# Side-chain substitutions in a minibinder for a phage connector protein

The target was a phage gp6-like head-tail connector protein.

Target sequence: MITLAMMQRHLQAELYEDDERDYVMQQLLPAARESAELFLNRKLYDVQADMLADQVLGVDPSDQLLITRTVEQAILLTVGEWYSSREQVWIKGAGLVTSSAQNLLHPYRKFAGVR

Starting binder: SEISEEDRREARRMLRELRRTGLRFPGAPDLEDEGSEAFEELVDAVVERARRRGARRSPTLREALRALRRAA

Predicted complex (target, then binder):
């Protein structure tokens, strides 16, 4: 799980304002996580029990991934790039993990192809 | 928590049935260790996710679990 402390260290930012902190943690972070899931074609789980519970409920294990440190780093890299360029958001493709994040995520990708 | 003991009992019943039939999940913990923290975490996770996904459609957890399993 990506915590506020991990994010502050990654961004090298104290996030003085509650609005700025909530923007990063409640908007950018969920968006980056969702973009990683789209790139992977798999649902990310922070907790093994939740992943297994979904399997009990019939979810295909090949559609799942228990989050690793590498995946967490890819999400942090994506948030960091979006955060540093948010005044210039027009320069970056919205909703896509970054090129550096893609290199970290690629080994975990499911190649079923069809959405 | 808001998880009822009746819901826990039903989830345990389903997990025992899955274990008895030999169904295996990749990366699953040993389901034979009932009473362990990992097993009880799984029980609670099954209840919460079934309630989130199907509780409004089915009045009992048993009905919700069967519907979700059939749809998969």
């Amino acid at each position: 799980m990506i915590t506020l402390a991990m994010m502050q260290r990654h961004l090298q930012a104290e996030l003085y304002e509650d609005d700025e902190r909530d923007y990063v943690m409640q908007q950018l972070l969920p968006a980056a996580r969702e973009s990683a899931e789209l790139f992977l074609n798999r649902k990310l789980y922070d907790v093994q029990a939740d992943m297994l519970a979904d399997q009990v409920l019939g979810v295909d294990p090949s559609d799942q991934l228990l989050i690793t440190r590498t995946v967490e780093q890819a999400i942090l890299l994506t948030v960091g790039e979006w955060y540093s360029s948010r005044e210039q958001v027009w320069i970056k493709g919205a909703g896509l993990v970054t090129s550096s994040a893609q290199n970290l995520l690629h080994p975990y990708r499911k190649f079923a192809g069809v959405r | 928590s808001e998880i009822s003991e009746e819901d826990r009992r039903e989830a345990r019943r389903m997990l025992r049935e899955l274990r008895r039939t030999g169904l295996r999940f990749p990366g699953a913990p040993d389901l034979e260790d009932e009473g362990s923290e990992a097993f009880e975490e799984l029980v609670d996770a099954v209840v919460e996710r079934a309630r989130r996904r199907g509780a409004r459609r089915s009045p009992t957890l048993r009905e919700a679990l069967r519907a979700l399993r059939r749809a998969a």

All structures and binding changes were computed rather than measured, and reflect how a structure prediction model rated each variant's interface.

## 1. A45->L

The substitution A45->L, in binder helix 2, weakened the modelled interaction. Alanine had rested against target A49, whereas the leucine variant could not be placed reliably, suggesting little room for a larger side chain. The starting design remained the parent.

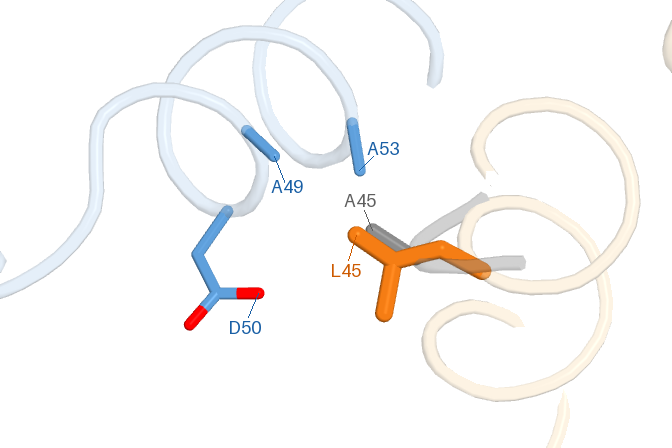
A45->L near target A49, D50 and A53, with the old side chain gray, the new one orange and target residues blue. Throughout, dashed lines are the polar contacts of just the one model drawn; only those that persist from model to model count as bonds in the text.

## 2. L23->F

With L23->F in a binder loop, the variant outperformed the parent in silico. Leucine had made no consistent contact, but phenylalanine lay against target Q55 and V56. The ring's longer reach probably outweighed the loss of a hydrogen bond between the binder's G27 backbone and target Q48. This variant became the parent.

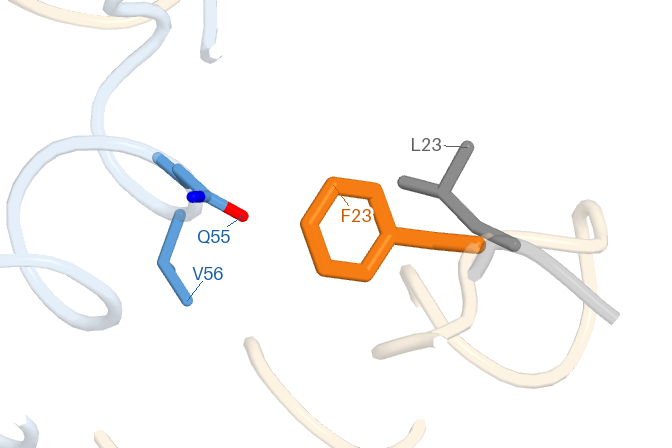
L23->F beside target Q55 and V56.

## 3. A28->E

In the same loop, A28->E was predicted to be damaging. Alanine had only grazed target Q48 and L52, while glutamate hydrogen-bonded to Q48 and packed against L52. However, binder M14 lost target V56, and binder F23 lost target Q55. The new bond apparently did not repay the disturbed packing.

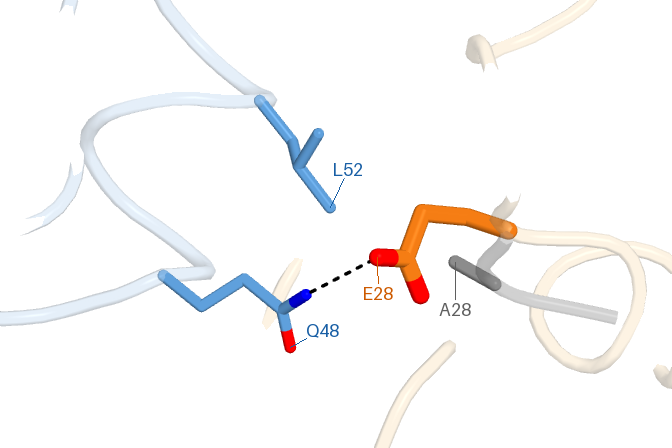
A28->E beside target Q48 and L52.

## 4. V46->M, A50->W and L68->W

Combining V46->M and A50->W in helix 2 with L68->W in helix 3 made the modelled interaction much weaker. Methionine preserved valine's contacts with target A53 and V56. Binder A50 and L68 had both met target L57, but W50 merely brushed it and W68 found no stable partner.

Binder R49 gained contacts, while M14 and L15 lost target V56 and F23 lost target Q55. The added bulk may have kept the binder from settling, though the blame could not be divided among the substitutions.

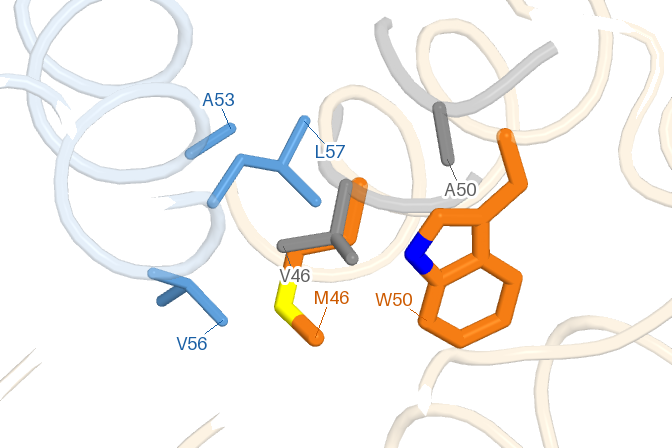
V46->M and A50->W near target A53, V56 and L57.

## 5. A50->W

On its own, A50->W underperformed the parent in silico, though less severely than the triple substitution. Like alanine, tryptophan contacted target L57, now joined by binder R49 and R53. Yet binder L15 lost target V56, and F23 again lost target Q55. A large ring here seemed to favor one part of the interface at another's expense.

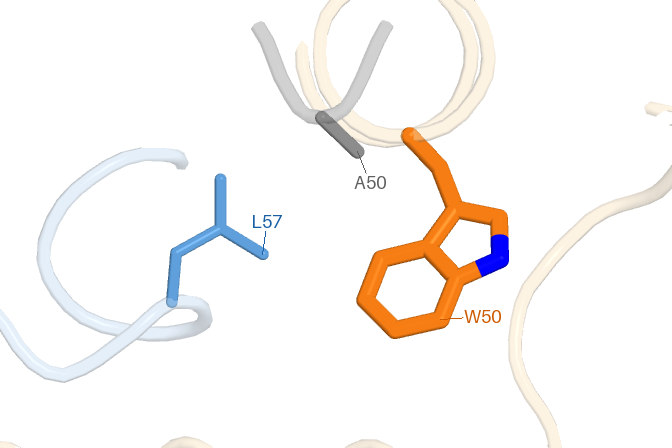
A50->W beside target L57.

## 6. R49->H

The helix 2 substitution R49->H was predicted to be severely damaging. Arginine had formed salt bridges with target D50 and D54, despite the nearby positive charge of target K43. With histidine, no dependable binding arrangement emerged. Being shorter and mostly neutral, it probably could not engage that acidic pair.

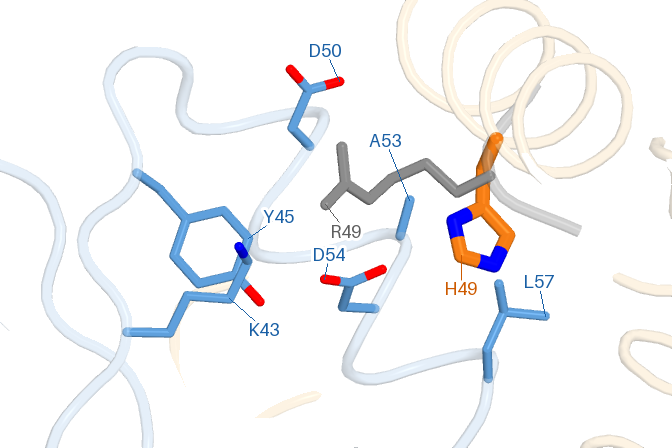
R49->H, overlaid on the parent's pose, near target K43, D50 and D54.

## 7. A45->I, V46->D and L68->I

The variant carrying A45->I, V46->D and L68->I fell far behind the parent in silico. The original helical residues had covered target A49, A53, V56 and L57, but the variant's position was uncertain. Burying aspartate against nonpolar target A53 and V56 was one plausible cause and crowding at binder position 45 another, although neither was isolated here.

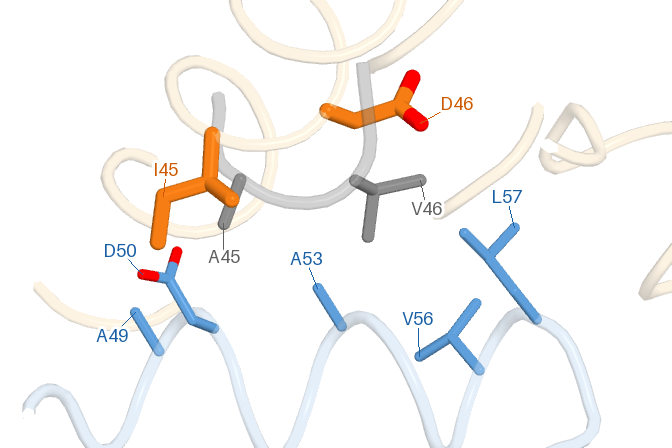
A45->I and V46->D, overlaid on the parent's pose, near target A49, A53 and V56.

## 8. E41->D

E41->D, in helix 2, was predicted to be tolerated, leaving binding essentially unchanged. Both residues only skimmed target A49, so shortening this peripheral side chain while keeping its charge apparently mattered little. The parent was retained.

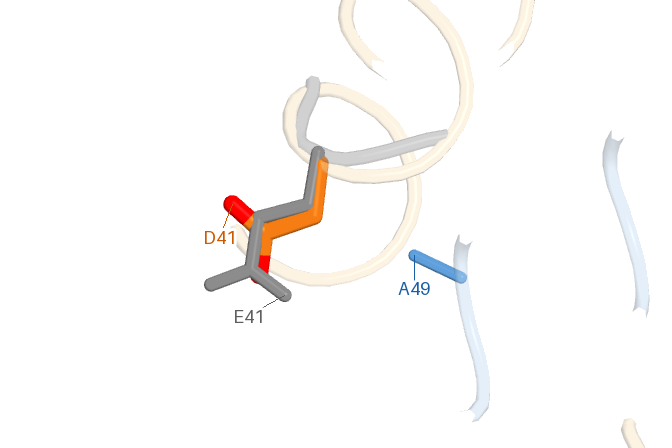
E41->D beside target A49.

## 9. A45->D

The modelled interaction grew weaker with A45->D. Aspartate still touched target A49, as alanine had, but the binder sat differently. Together with the leucine result, this suggested that position 45 suited a small, uncharged residue.

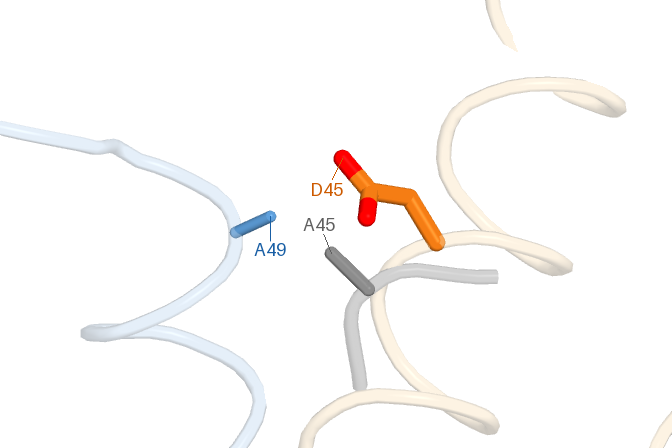
A45->D beside target A49, with the parent overlaid on the new pose.

## 10. M14->I

In helix 1, M14->I underperformed in silico. Methionine had reached target V56, whereas isoleucine made no lasting contact. Target L57 also exchanged binder A50 for L65 as a partner. Isoleucine, shorter and branched near the backbone, probably could not span the gap.

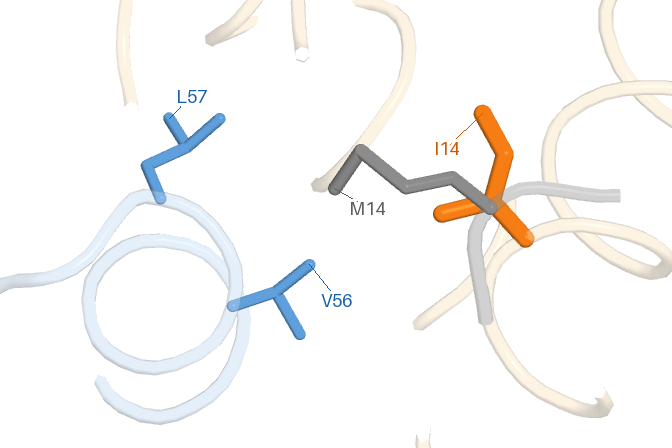
M14->I near target V56 and L57.

## 11. M14->I, A28->D and T60->N

Joining M14->I with the loop substitutions A28->D and T60->N was predicted to be highly damaging. Position 14 again lost target V56, and aspartate gave up alanine's faint contacts with target Q48 and L52. Neither residue at position 60 engaged the target. The contacts did not clearly explain the steeper decline than with M14->I alone.

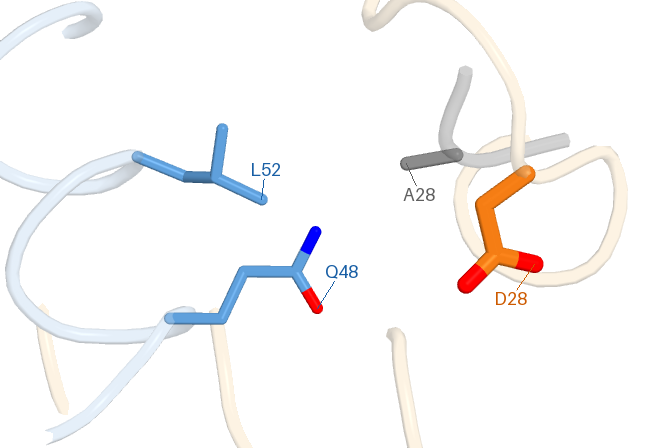
A28->D near target Q48 and L52.

## 12. L15->Y, L42->A and R69->K

Changing all three helices through L15->Y, L42->A and R69->K greatly weakened the modelled interaction. Binder L15 had contacted target V56, L42 had covered target L52 and A53, and R69 had hydrogen-bonded to the target's V56 backbone. The variant had no convincing placement. Several supports may have failed together, and their contributions could not be separated.

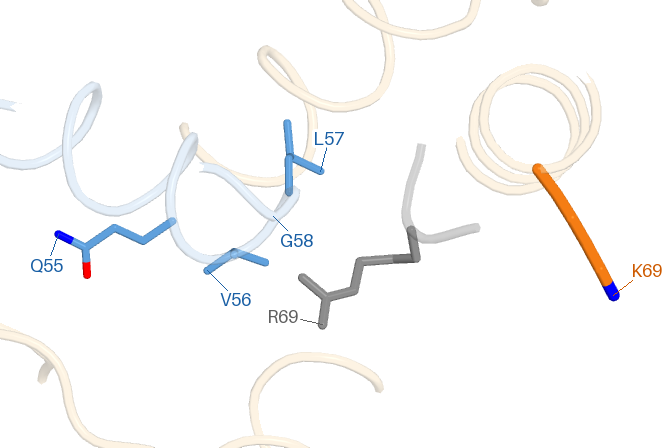
R69->K, overlaid on the parent's pose, near target Q55, V56, L57 and G58.

## 13. M14->F

M14->F was predicted to be advantageous. Phenylalanine kept methionine's contact with target V56, although binder A50 lost target L57. No new partner explained the gain, but the rigid ring may have covered the valine more fully, with the reach that isoleucine lacked. This variant, carrying F14 and F23, became the parent.

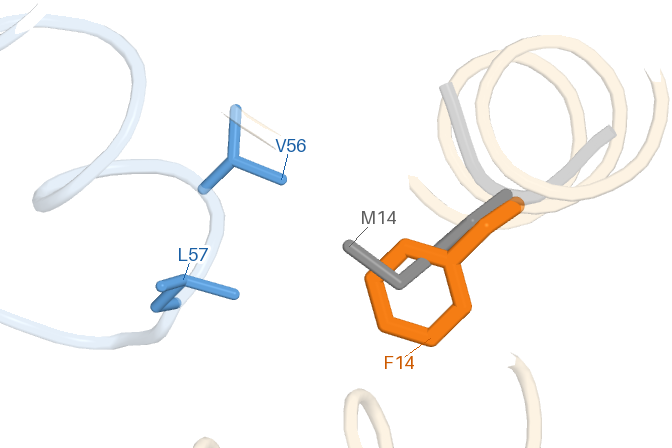
M14->F near target V56 and L57.

## 14. R69->L

The helix 3 substitution R69->L underperformed the new parent in silico. Arginine had hydrogen-bonded to the backbone of target Q55 and V56 and leaned against G58. Leucine held no consistent contact, and binder A72 also lost target G58. New contacts from binder A50 and R53 to target L57 apparently could not replace a long hydrogen-bond donor at the end of the target helix.

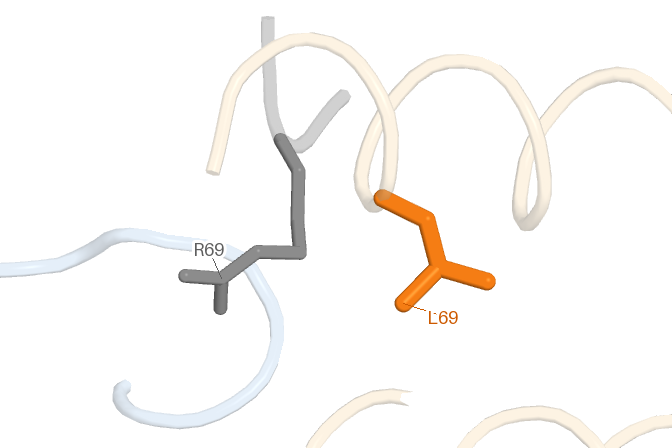
R69->L, with the parent overlaid on the new pose.

## 15. F14->N, F25->L and E41->N

Together, F14->N, F25->L and E41->N left the modelled interaction far weaker. Binder F14 had contacted target V56, loop residue F25 had spanned target L52, Q55 and V56, and E41 had scarcely reached target A49. The variant could not be positioned with confidence. Placing polar asparagine at position 14, opposite a valine, was a plausible but unproven cause.

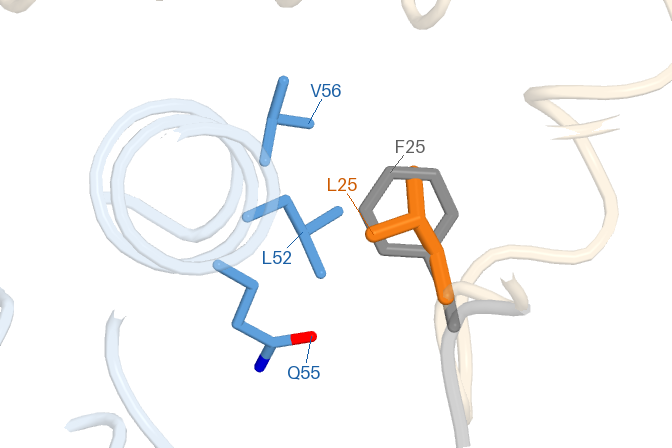
F25->L near target L52, Q55 and V56.

## 16. F25->L, L31->F and L68->A

The combination of F25->L, L31->F and L68->A strengthened the modelled interaction. In the binder loop, L25 retained only target L52 and P26 lost target P61, but F31 extended leucine's contact with target L52 to Q48 and A49. Binder A68 still met target L57, and A50 regained it.

The new ring may have broadened the interface while the smaller residues eased the fit, but no substitution could be credited individually. All three passed into the new parent.

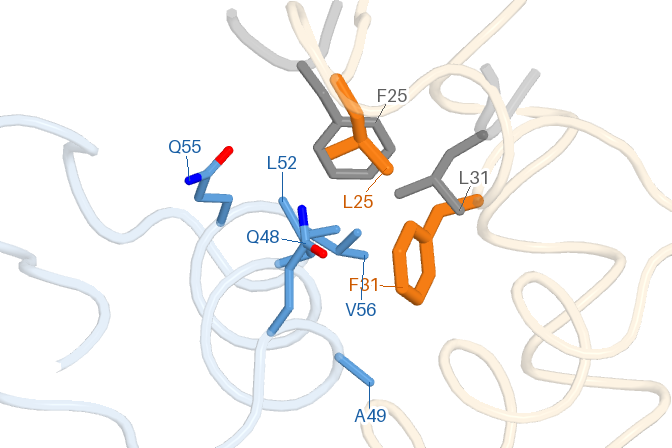
F25->L and L31->F near target Q48, A49, L52, Q55 and V56.

## 17. L15->W

With L15->W in helix 1, the variant sharply underperformed in silico. Leucine had nestled against target V56, whereas tryptophan made no persistent contact. Binder A50 lost target L57, although R49 gained a salt bridge to target D50. The indole was probably too large for leucine's place, and the parent was kept.

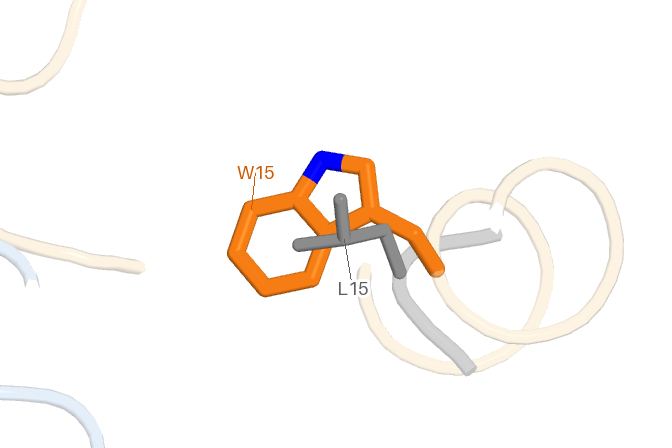
L15->W, with the parent overlaid on the new pose.

## The final design and the target's preferences

Variant 16 was the best overall, carrying M14->F, L23->F, F25->L, L31->F and L68->A. It far outperformed the starting design in silico, and its interface was predicted with confidence.

Final binder: SEISEEDRREARRFLRELRRTGFRLPGAPDFEDEGSEAFEELVDAVVERARRRGARRSPTLREALRAARRAA

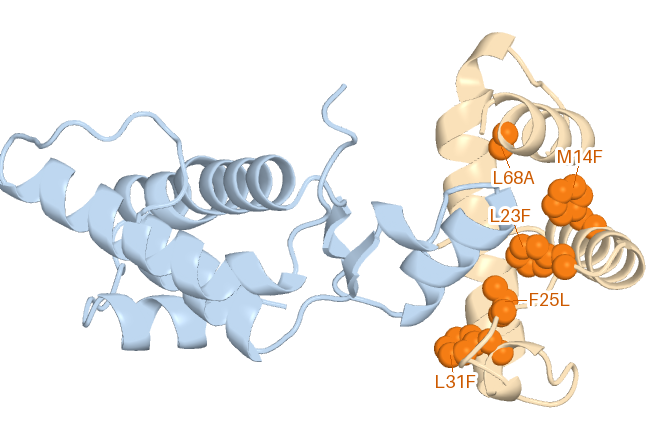
The final complex, with the target pale blue, the binder pale orange and side chains that differ from the start as orange spheres.

The predictions favored close nonpolar packing along the target helix from A49 to L57. Binder F14, L15, L18, F23 and V46 surrounded target V56, and phenylalanine was individually beneficial at positions 14 and 23. Binder L25, A28, F31 and L42 covered target L52. Alanine suited binder positions 45 and 50, opposite target A49 and L57, and was accommodated at 68.

The models also favored long, positively charged side chains bordering this patch: binder R49 and R53 at the target's acidic D50 and D54 pair, and R69 at the backbone of target V56. They argued against replacing R49 or R69 with shorter residues, placing acids at binder positions 28 or 45, or introducing isoleucine at 14, leucine at 45 or tryptophan at 15 or 50. Extra contacts did not improve predicted binding when they came at the cost of packing around target V56.